# Mutating a nanobody against an antiporter subunit

The surface this nanobody covers is made of helices and loops from the two ends of the target chain, and it mixes hydrophobic side chains with positively charged ones. The target is the putative monovalent cation/H+ antiporter subunit E from Corynebacterium.

Target sequence: MNALIYIPWLIKEIVVSSVSLAASALRPRTGFDPVVVAYPLRVSSQWQMFWFSTSITVTPGTLSLGFRAPVEPGAPTTLLVQAVHGSDQREVIEGLADMEARLAPSVKGQELELAENYYWRVK

Starting nanobody, 114 residues: QVQLQESGGGLVQAGGSLRLSCAASGSTDGIDYMGWYRQAPGKQREFVAISEIGGTDYAGSVKGRFTISRDNAKNTVYLQMNSLEPEDTAVYYCNVDYLYSDYWGQGTQVTVSA

Folding the sequences together gives this model.
Amino acid sequence: MNALIYIPWLIKEIVVSSVSLAASALRPRTGFDPVVVAYPLRVSSQWQMFWFSTSITVTPGTLSLGFRAPVEPGAPTTLLVQAVHGSDQREVIEGLADMEARLAPSVKGQELELAENYYWRVK
Amino acid sequence: QVQLQESGGGLVQAGGSLRLSCAASGSTDGIDYMGWYRQAPGKQREFVAISEIGGTDYAGSVKGRFTISRDNAKNTVYLQMNSLEPEDTAVYYCNVDYLYSDYWGQGTQVTVSA
């Protein structure tokens, strides 16, 4: 992680997400569509996983719910994330993938090992 | 918008050398980092080298053989590849991060024959 690049980007994300969430809260119908996604991590360092989970939770509109251990050797660790604006669960995954790559550029271009049932809506 | 032009790829025998170049043009004020990735047939794209504020980093498989360098005045990044092996055969992609957006080149083919 290069903090000189990552931290300013993260601050920008926090500001943008805060404005977006505030704007949604001021509308008569907010358009919230919460989703939980099982995000398959590409990073493996505990330090990287800590910063990724923390970055998600400090960003308004997303919350890290916890890690799920790999189901078998070689499978990725999964981070469970709740997003309040989850009408397009694919966009949620793409945003998380972008954040992970900015934290750890070495994972850019690697495909995510998404499970078939990678998201859930509360209904 | 940033446009990337890679060059320097080609065919080389094992043990040989190539130098790749990637020139960024267009709106280049504020490029945060420049780097190289590669994708062999049937494999995922993998990290090769990056030049950013605070230094450089390399993939373990190329450390000591490849050298990344950057000319900020020309917004150009170079990858000097020495002691090439057939396993280095891949399409090499230039990557830059400009104004919080990723830009990728079209790629240049490097083929290392035994």

Residues are numbered sequentially along each chain, without an antibody numbering scheme. At the start, the binder's CDR2 loop meets target Asn2, Ile5 and Pro105, while CDR3 reaches Trp9, Lys12, Arg102 and Lys108. The binder's framework lies along the target from Pro105 to Gln110.

All structures and binding outcomes here are computed, and none has been measured. Each round mutates the best design so far and is compared with it.

Round 1. Tyr33Gln, in CDR1, raises predicted affinity. The old tyrosine only grazes target Lys108, whereas the glutamine rests against target Ile5. A slimmer, more flexible side chain may fit this spot more easily than an aromatic ring. Gln33 is carried forward.

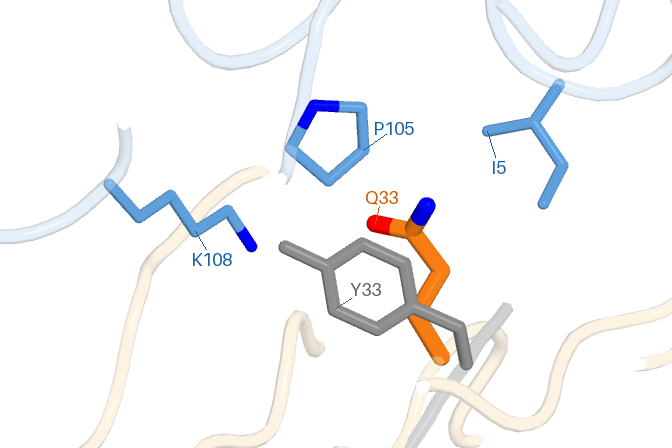
Tyr33Gln near target Ile5, Pro105 and Lys108, with the old side chain in gray, the new one in orange and target residues in blue. Here and below, any dashes link polar atoms that lie close in one sampled model; the discussion ignores those that don't recur across predictions.

Round 2. With Tyr100Trp, in CDR3, computed binding is about the same. Both rings lie against target Trp9 and Lys12, and the backbone hydrogen bond to target Arg102 survives, although the packing against that arginine goes. Either aromatic seems able to cover the indole and the lysine's hydrocarbon stem. Tyr100 stays.

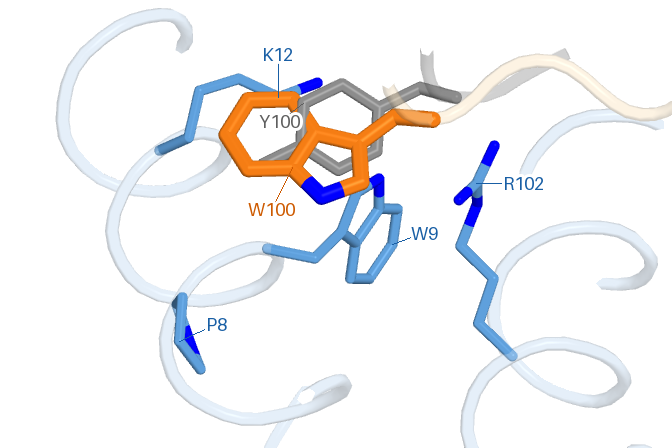
Tyr100Trp with target Pro8, Trp9, Lys12 and Arg102.

Round 3. Asp102Thr, also in CDR3, comes out far behind in the prediction. The aspartate packs against target Lys108 and forms a salt bridge with it, which a neutral threonine cannot do. The mutant has no reliable modelled pose, suggesting that this version of the binder depends on that charge pair. Asp102 is retained.

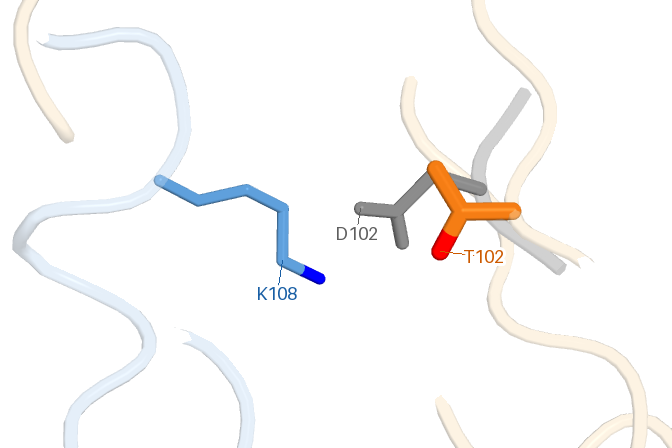
Asp102Thr with target Lys108.

Round 4. Predicted affinity decreases with Asp32Tyr + Thr56Pro + Tyr98Thr + Leu99His. Tyr32 packs against target Ile5 and hydrogen-bonds to target Arg102, as does the backbone of Thr98. His99 makes only glancing contacts, and position 56 has no lasting contact before or after. Meanwhile, binder Asp97 switches its salt bridge from Arg102 to Lys108, and Tyr100 comes away from target Trp9 and Lys12. That lost packing may outweigh the gains, but no single mutation can be blamed. None is kept.

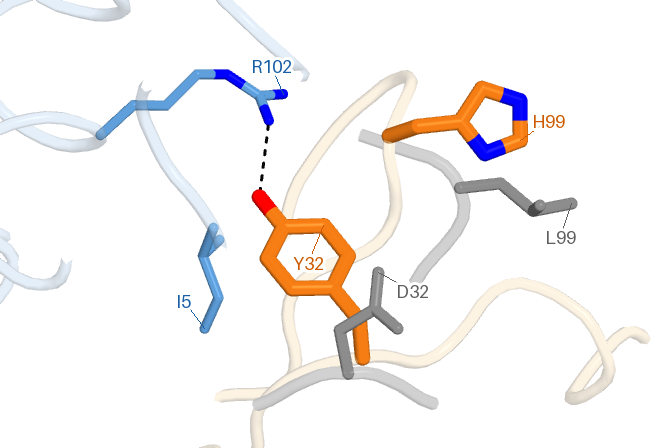
Asp32Tyr and Leu99His with target Ile5 and Arg102.

Round 5. Ile50Val, in CDR2, lowers computed binding. Isoleucine rests on the ring of target Pro105, while valine, one carbon smaller, has no consistent contact with the target. The extra reach probably lets the two nonpolar surfaces meet, so Ile50 remains.

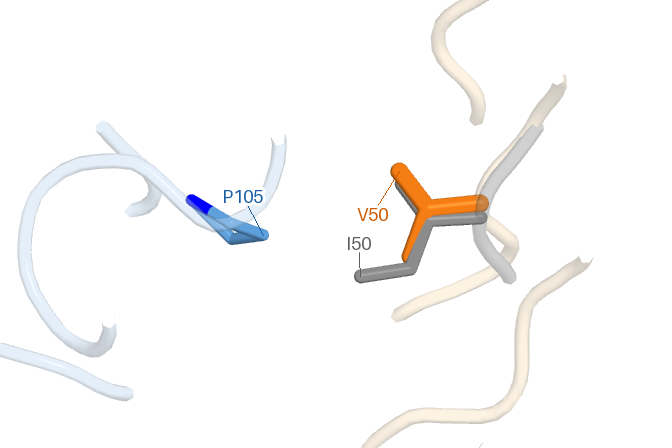
Ile50Val with target Pro105.

Round 6. For Leu99Ile + Tyr100Trp, predicted affinity is lower. Leu99 has no stable contact, but Ile99 packs against target Trp9 and Lys12 and makes backbone hydrogen bonds to both. Trp100 keeps only its packing against Lys12, and binder Asp102 stops packing against target Lys108. Since Trp100 alone makes little difference, adding Ile99 appears to shift the loop at a net cost in this setting. The pair is dropped.

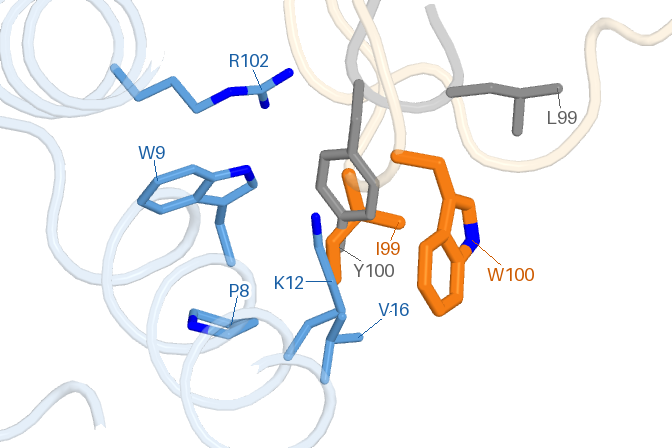
Leu99Ile and Tyr100Trp with target Pro8, Trp9, Lys12, Val16 and Arg102.

Round 7. Tyr100Ile sends computed binding sharply down. The tyrosine spans target Trp9, Lys12 and Arg102, and with isoleucine the binder cannot be placed with confidence. Together with round 2, this suggests that the position needs a broad, flat ring and that hydrophobicity alone is not enough. The best design so far is unchanged.

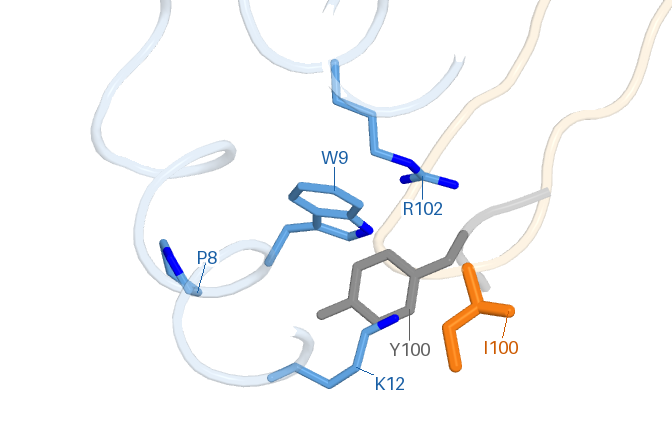
Tyr100Ile with target Pro8, Trp9, Lys12 and Arg102.

Round 8. Ile50Phe + Ser101Thr comes out behind in the prediction. Phenylalanine sits against target Pro105 as isoleucine does, and threonine, like serine, only brushes target Arg102. These contacts do not explain the decline, which could come from either mutation. Neither is adopted.

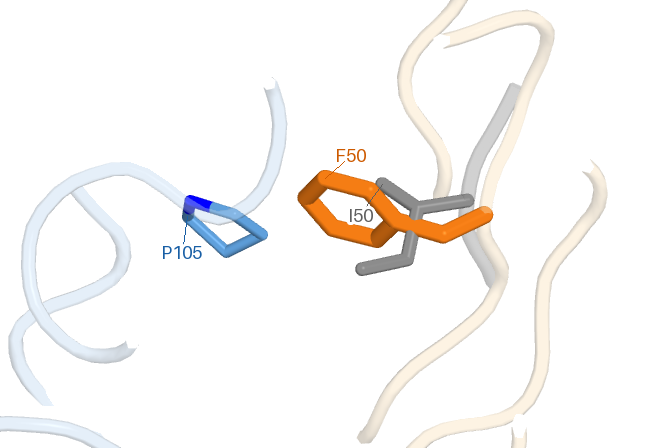
Ile50Phe with target Pro105.

Round 9. With Gln33Tyr + Ser101Gly, predicted affinity is much lower. The restored tyrosine trades packing against target Ile5 for a hydrogen bond to target Lys108, while position 101 still only skims target Arg102. CDR3 rearranges: Leu99 takes over target Trp9 from Tyr100, and the backbone bond to Arg102 passes from Tyr100 to Tyr98. Round 1 already counts against Tyr33, and glycine may add to the cost by loosening the loop. Both are discarded.

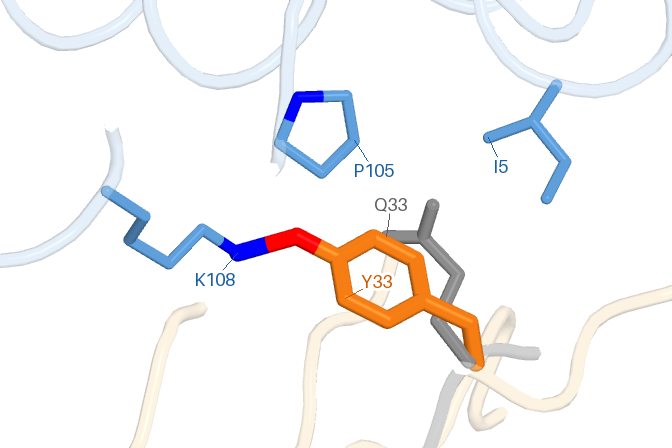
Gln33Tyr with target Ile5, Pro105 and Lys108.

Round 10. Computed binding falls steeply with Gln33Tyr + Asp97Gly. The mutations remove the glutamine that touches target Ile5 and the aspartate that pairs with target Arg102, and no dependable pose emerges. Losing an acid beside this basic surface is a plausible cause, though Asp97Gly is not tested alone. Gln33 and Asp97 stay.

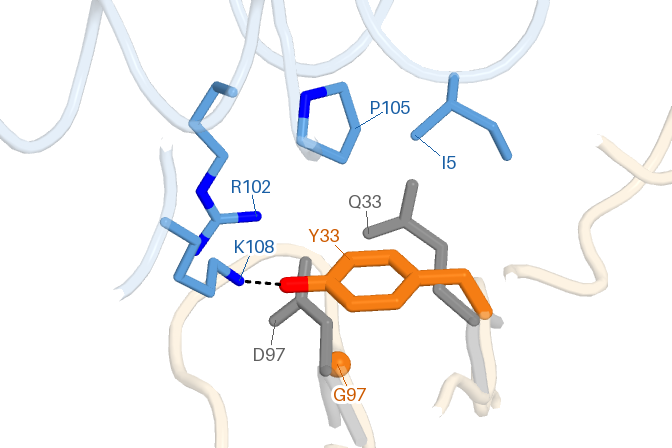
Gln33Tyr and Asp97Gly with target Ile5, Arg102, Pro105 and Lys108.

Round 11. Tyr98Thr + Tyr100Trp increases predicted affinity. Tyr98 has no persistent contact, whereas Thr98 bonds to target Arg102 through its backbone. Position 100 leaves target Trp9 and Arg102 to lie against Lys12 and Val16, and binder Leu99 gains a backbone bond to Trp9. Binder Asp97 moves its salt bridge from Arg102 to Lys108. Trp100 alone changes little and Thr98 is part of a losing set in round 4, so the benefit may depend on the pairing. This becomes the best design so far.

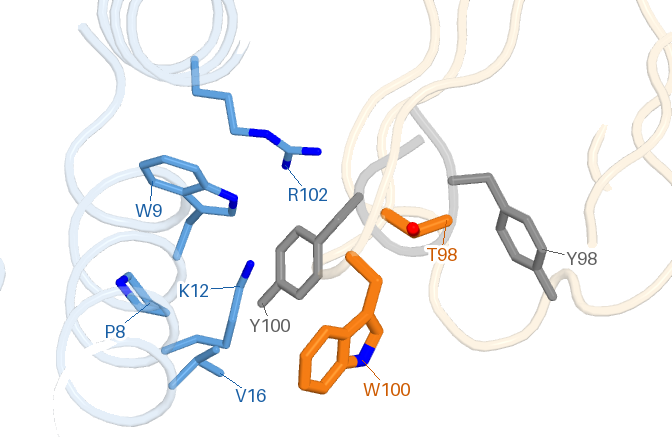
Tyr98Thr and Tyr100Trp with target Pro8, Trp9, Lys12, Val16 and Arg102.

Round 12. Leu99Ile leaves predicted affinity essentially unchanged. Leucine now packs against target Trp9 and Lys12 and makes backbone hydrogen bonds to both, and isoleucine does the same. Unlike in round 6, the loop already holds this arrangement, which may be why the swap matters so little. Leu99 stays.

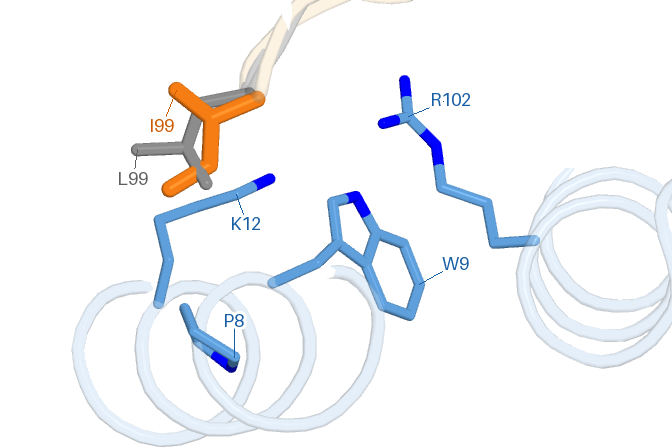
Leu99Ile with target Pro8, Trp9, Lys12 and Arg102.

Round 13. Gln33Tyr + Leu99Phe + Trp100Tyr + Ser101Gly finishes far behind in the prediction. Tyr33 touches target Ile5 and Pro105. Phe99 adds packing against target Pro8, but the backbone bonds to Trp9 and Lys12 disappear. Tyr100 gives up target Lys12 and Val16, and Gly101 lacks the backbone bond that Ser101 now makes to target Arg102. The new packing apparently cannot make up for these combined losses, and the set is rejected.

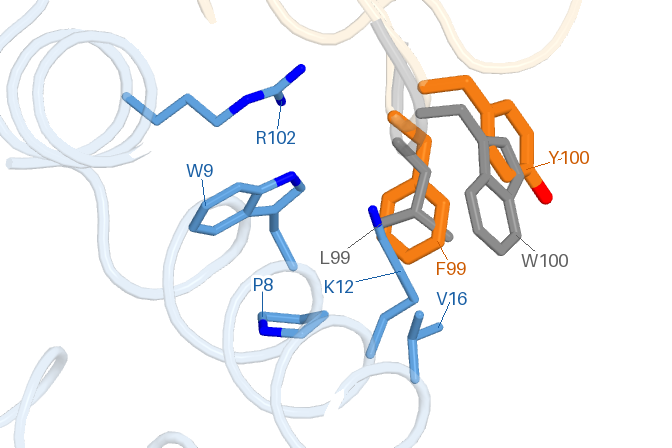
Leu99Phe and Trp100Tyr with target Pro8, Trp9, Lys12, Val16 and Arg102.

Round 14. Computed binding holds roughly steady with Asp32Asn + Leu99Ile. Asparagine lies against target Ile5 just as aspartate does, and Ile99 repeats the leucine's contacts. A charge at position 32 seems unnecessary, which makes sense beside a nonpolar partner. The best design so far stands.

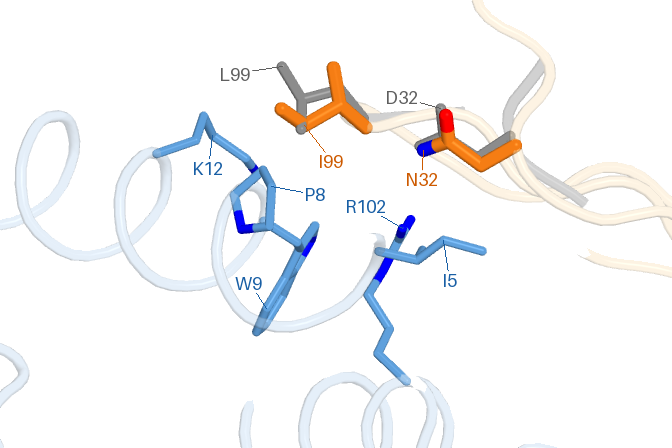
Asp32Asn and Leu99Ile with target Ile5, Pro8, Trp9, Lys12 and Arg102.

Round 15. Asp32Asn + Gln33Thr + Leu99Ile + Asp102Thr comes out ahead in the prediction. Asn32 and Ile99 preserve their predecessors' contacts and are neutral together in round 14, which points to one or both threonines. Yet Thr33 only grazes target Ile5, and Thr102 gives up the salt bridge to target Lys108. One possible explanation is that binder Asp97 now pairs with that lysine, as it does not in round 3. Binder Asp102 may therefore be dispensable, and removing it could ease repulsion from the nearby target Asp98. All four mutations are carried forward.

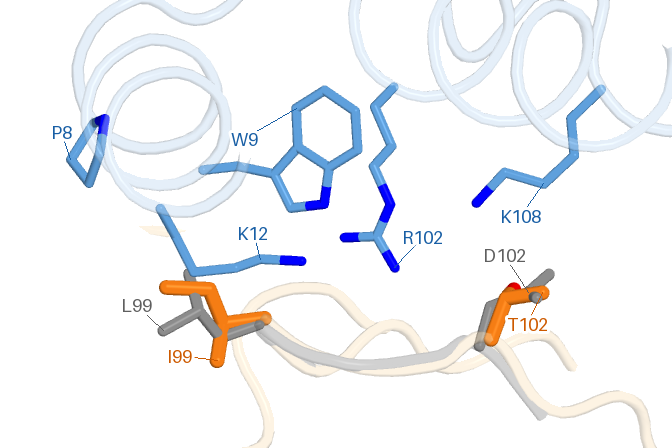
Leu99Ile and Asp102Thr with target Pro8, Trp9, Lys12, Arg102 and Lys108.

Round 16. Under Gly54Leu + Gly55Phe + Ile99His + Trp100Tyr, computed binding goes down. In CDR2, where the glycines make little or no contact, Leu54 reaches target Leu4 and Phe55 meets target Asn2. His99 keeps the isoleucine's contacts and adds target Pro8, while Tyr100 holds Lys12 but loses Val16. That loss, or strain from replacing two glycines, could be responsible, but the effects cannot be separated. The mutations are not kept.

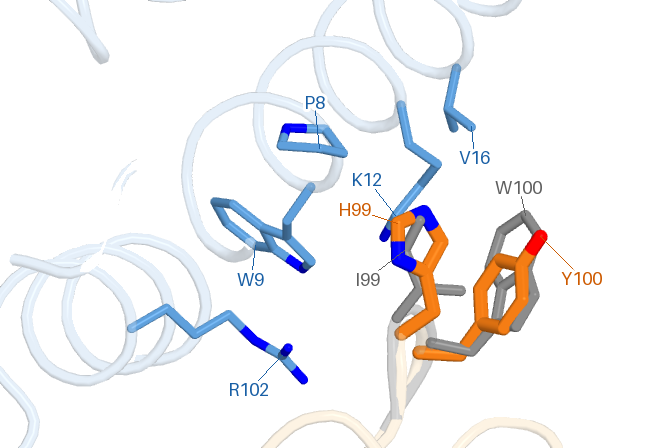
Ile99His and Trp100Tyr with target Pro8, Trp9, Lys12, Val16 and Arg102.

The best design overall comes from round 15 and differs from the start by Asp32Asn + Tyr33Thr + Tyr98Thr + Leu99Ile + Tyr100Trp + Asp102Thr. Its predicted affinity is much higher than the starting nanobody's, and its interface is modelled with confidence.

Final sequence: QVQLQESGGGLVQAGGSLRLSCAASGSTDGINTMGWYRQAPGKQREFVAISEIGGTDYAGSVKGRFTISRDNAKNTVYLQMNSLEPEDTAVYYCNVDTIWSTYWGQGTQVTVSA

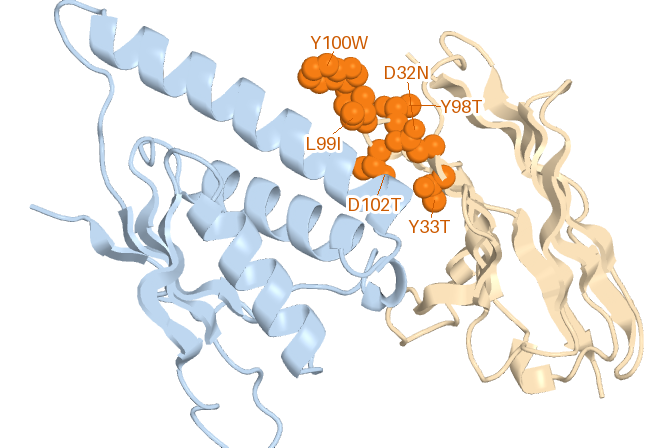
The final complex, with the target in pale blue, the binder in pale orange and the side chains that differ from the start as orange spheres.

So what does this target want from a binder? The predictions favor a CDR3 that lays an aromatic residue at 100 against target Lys12, with tryptophan also reaching Val16 when paired with Thr98. In that arrangement, leucine or isoleucine at 99 covers target Trp9 and Lys12, and the backbones of Thr98 and Ser101 hold target Arg102. They also favor an acidic partner for target Lys108, supplied in the final design by Asp97.

Elsewhere, the favored choices are isoleucine at 50 against target Pro105 and a modest polar residue, glutamine or threonine, at 33. Binder Glu52 and Ile53 hydrogen-bond to target Asn2, and framework Tyr37 and Trp104 pack against target Lys108, although no round tests these positions.

The predictions argue against tyrosine at 33, valine at 50, isoleucine at 100, and removing binder Asp102 while it is the only acid paired with target Lys108. Glycine at 97 or 101 also looks risky, though both appear only alongside Tyr33. Added contacts are no guarantee of higher predicted affinity here, particularly when they come at the expense of those CDR3 already makes.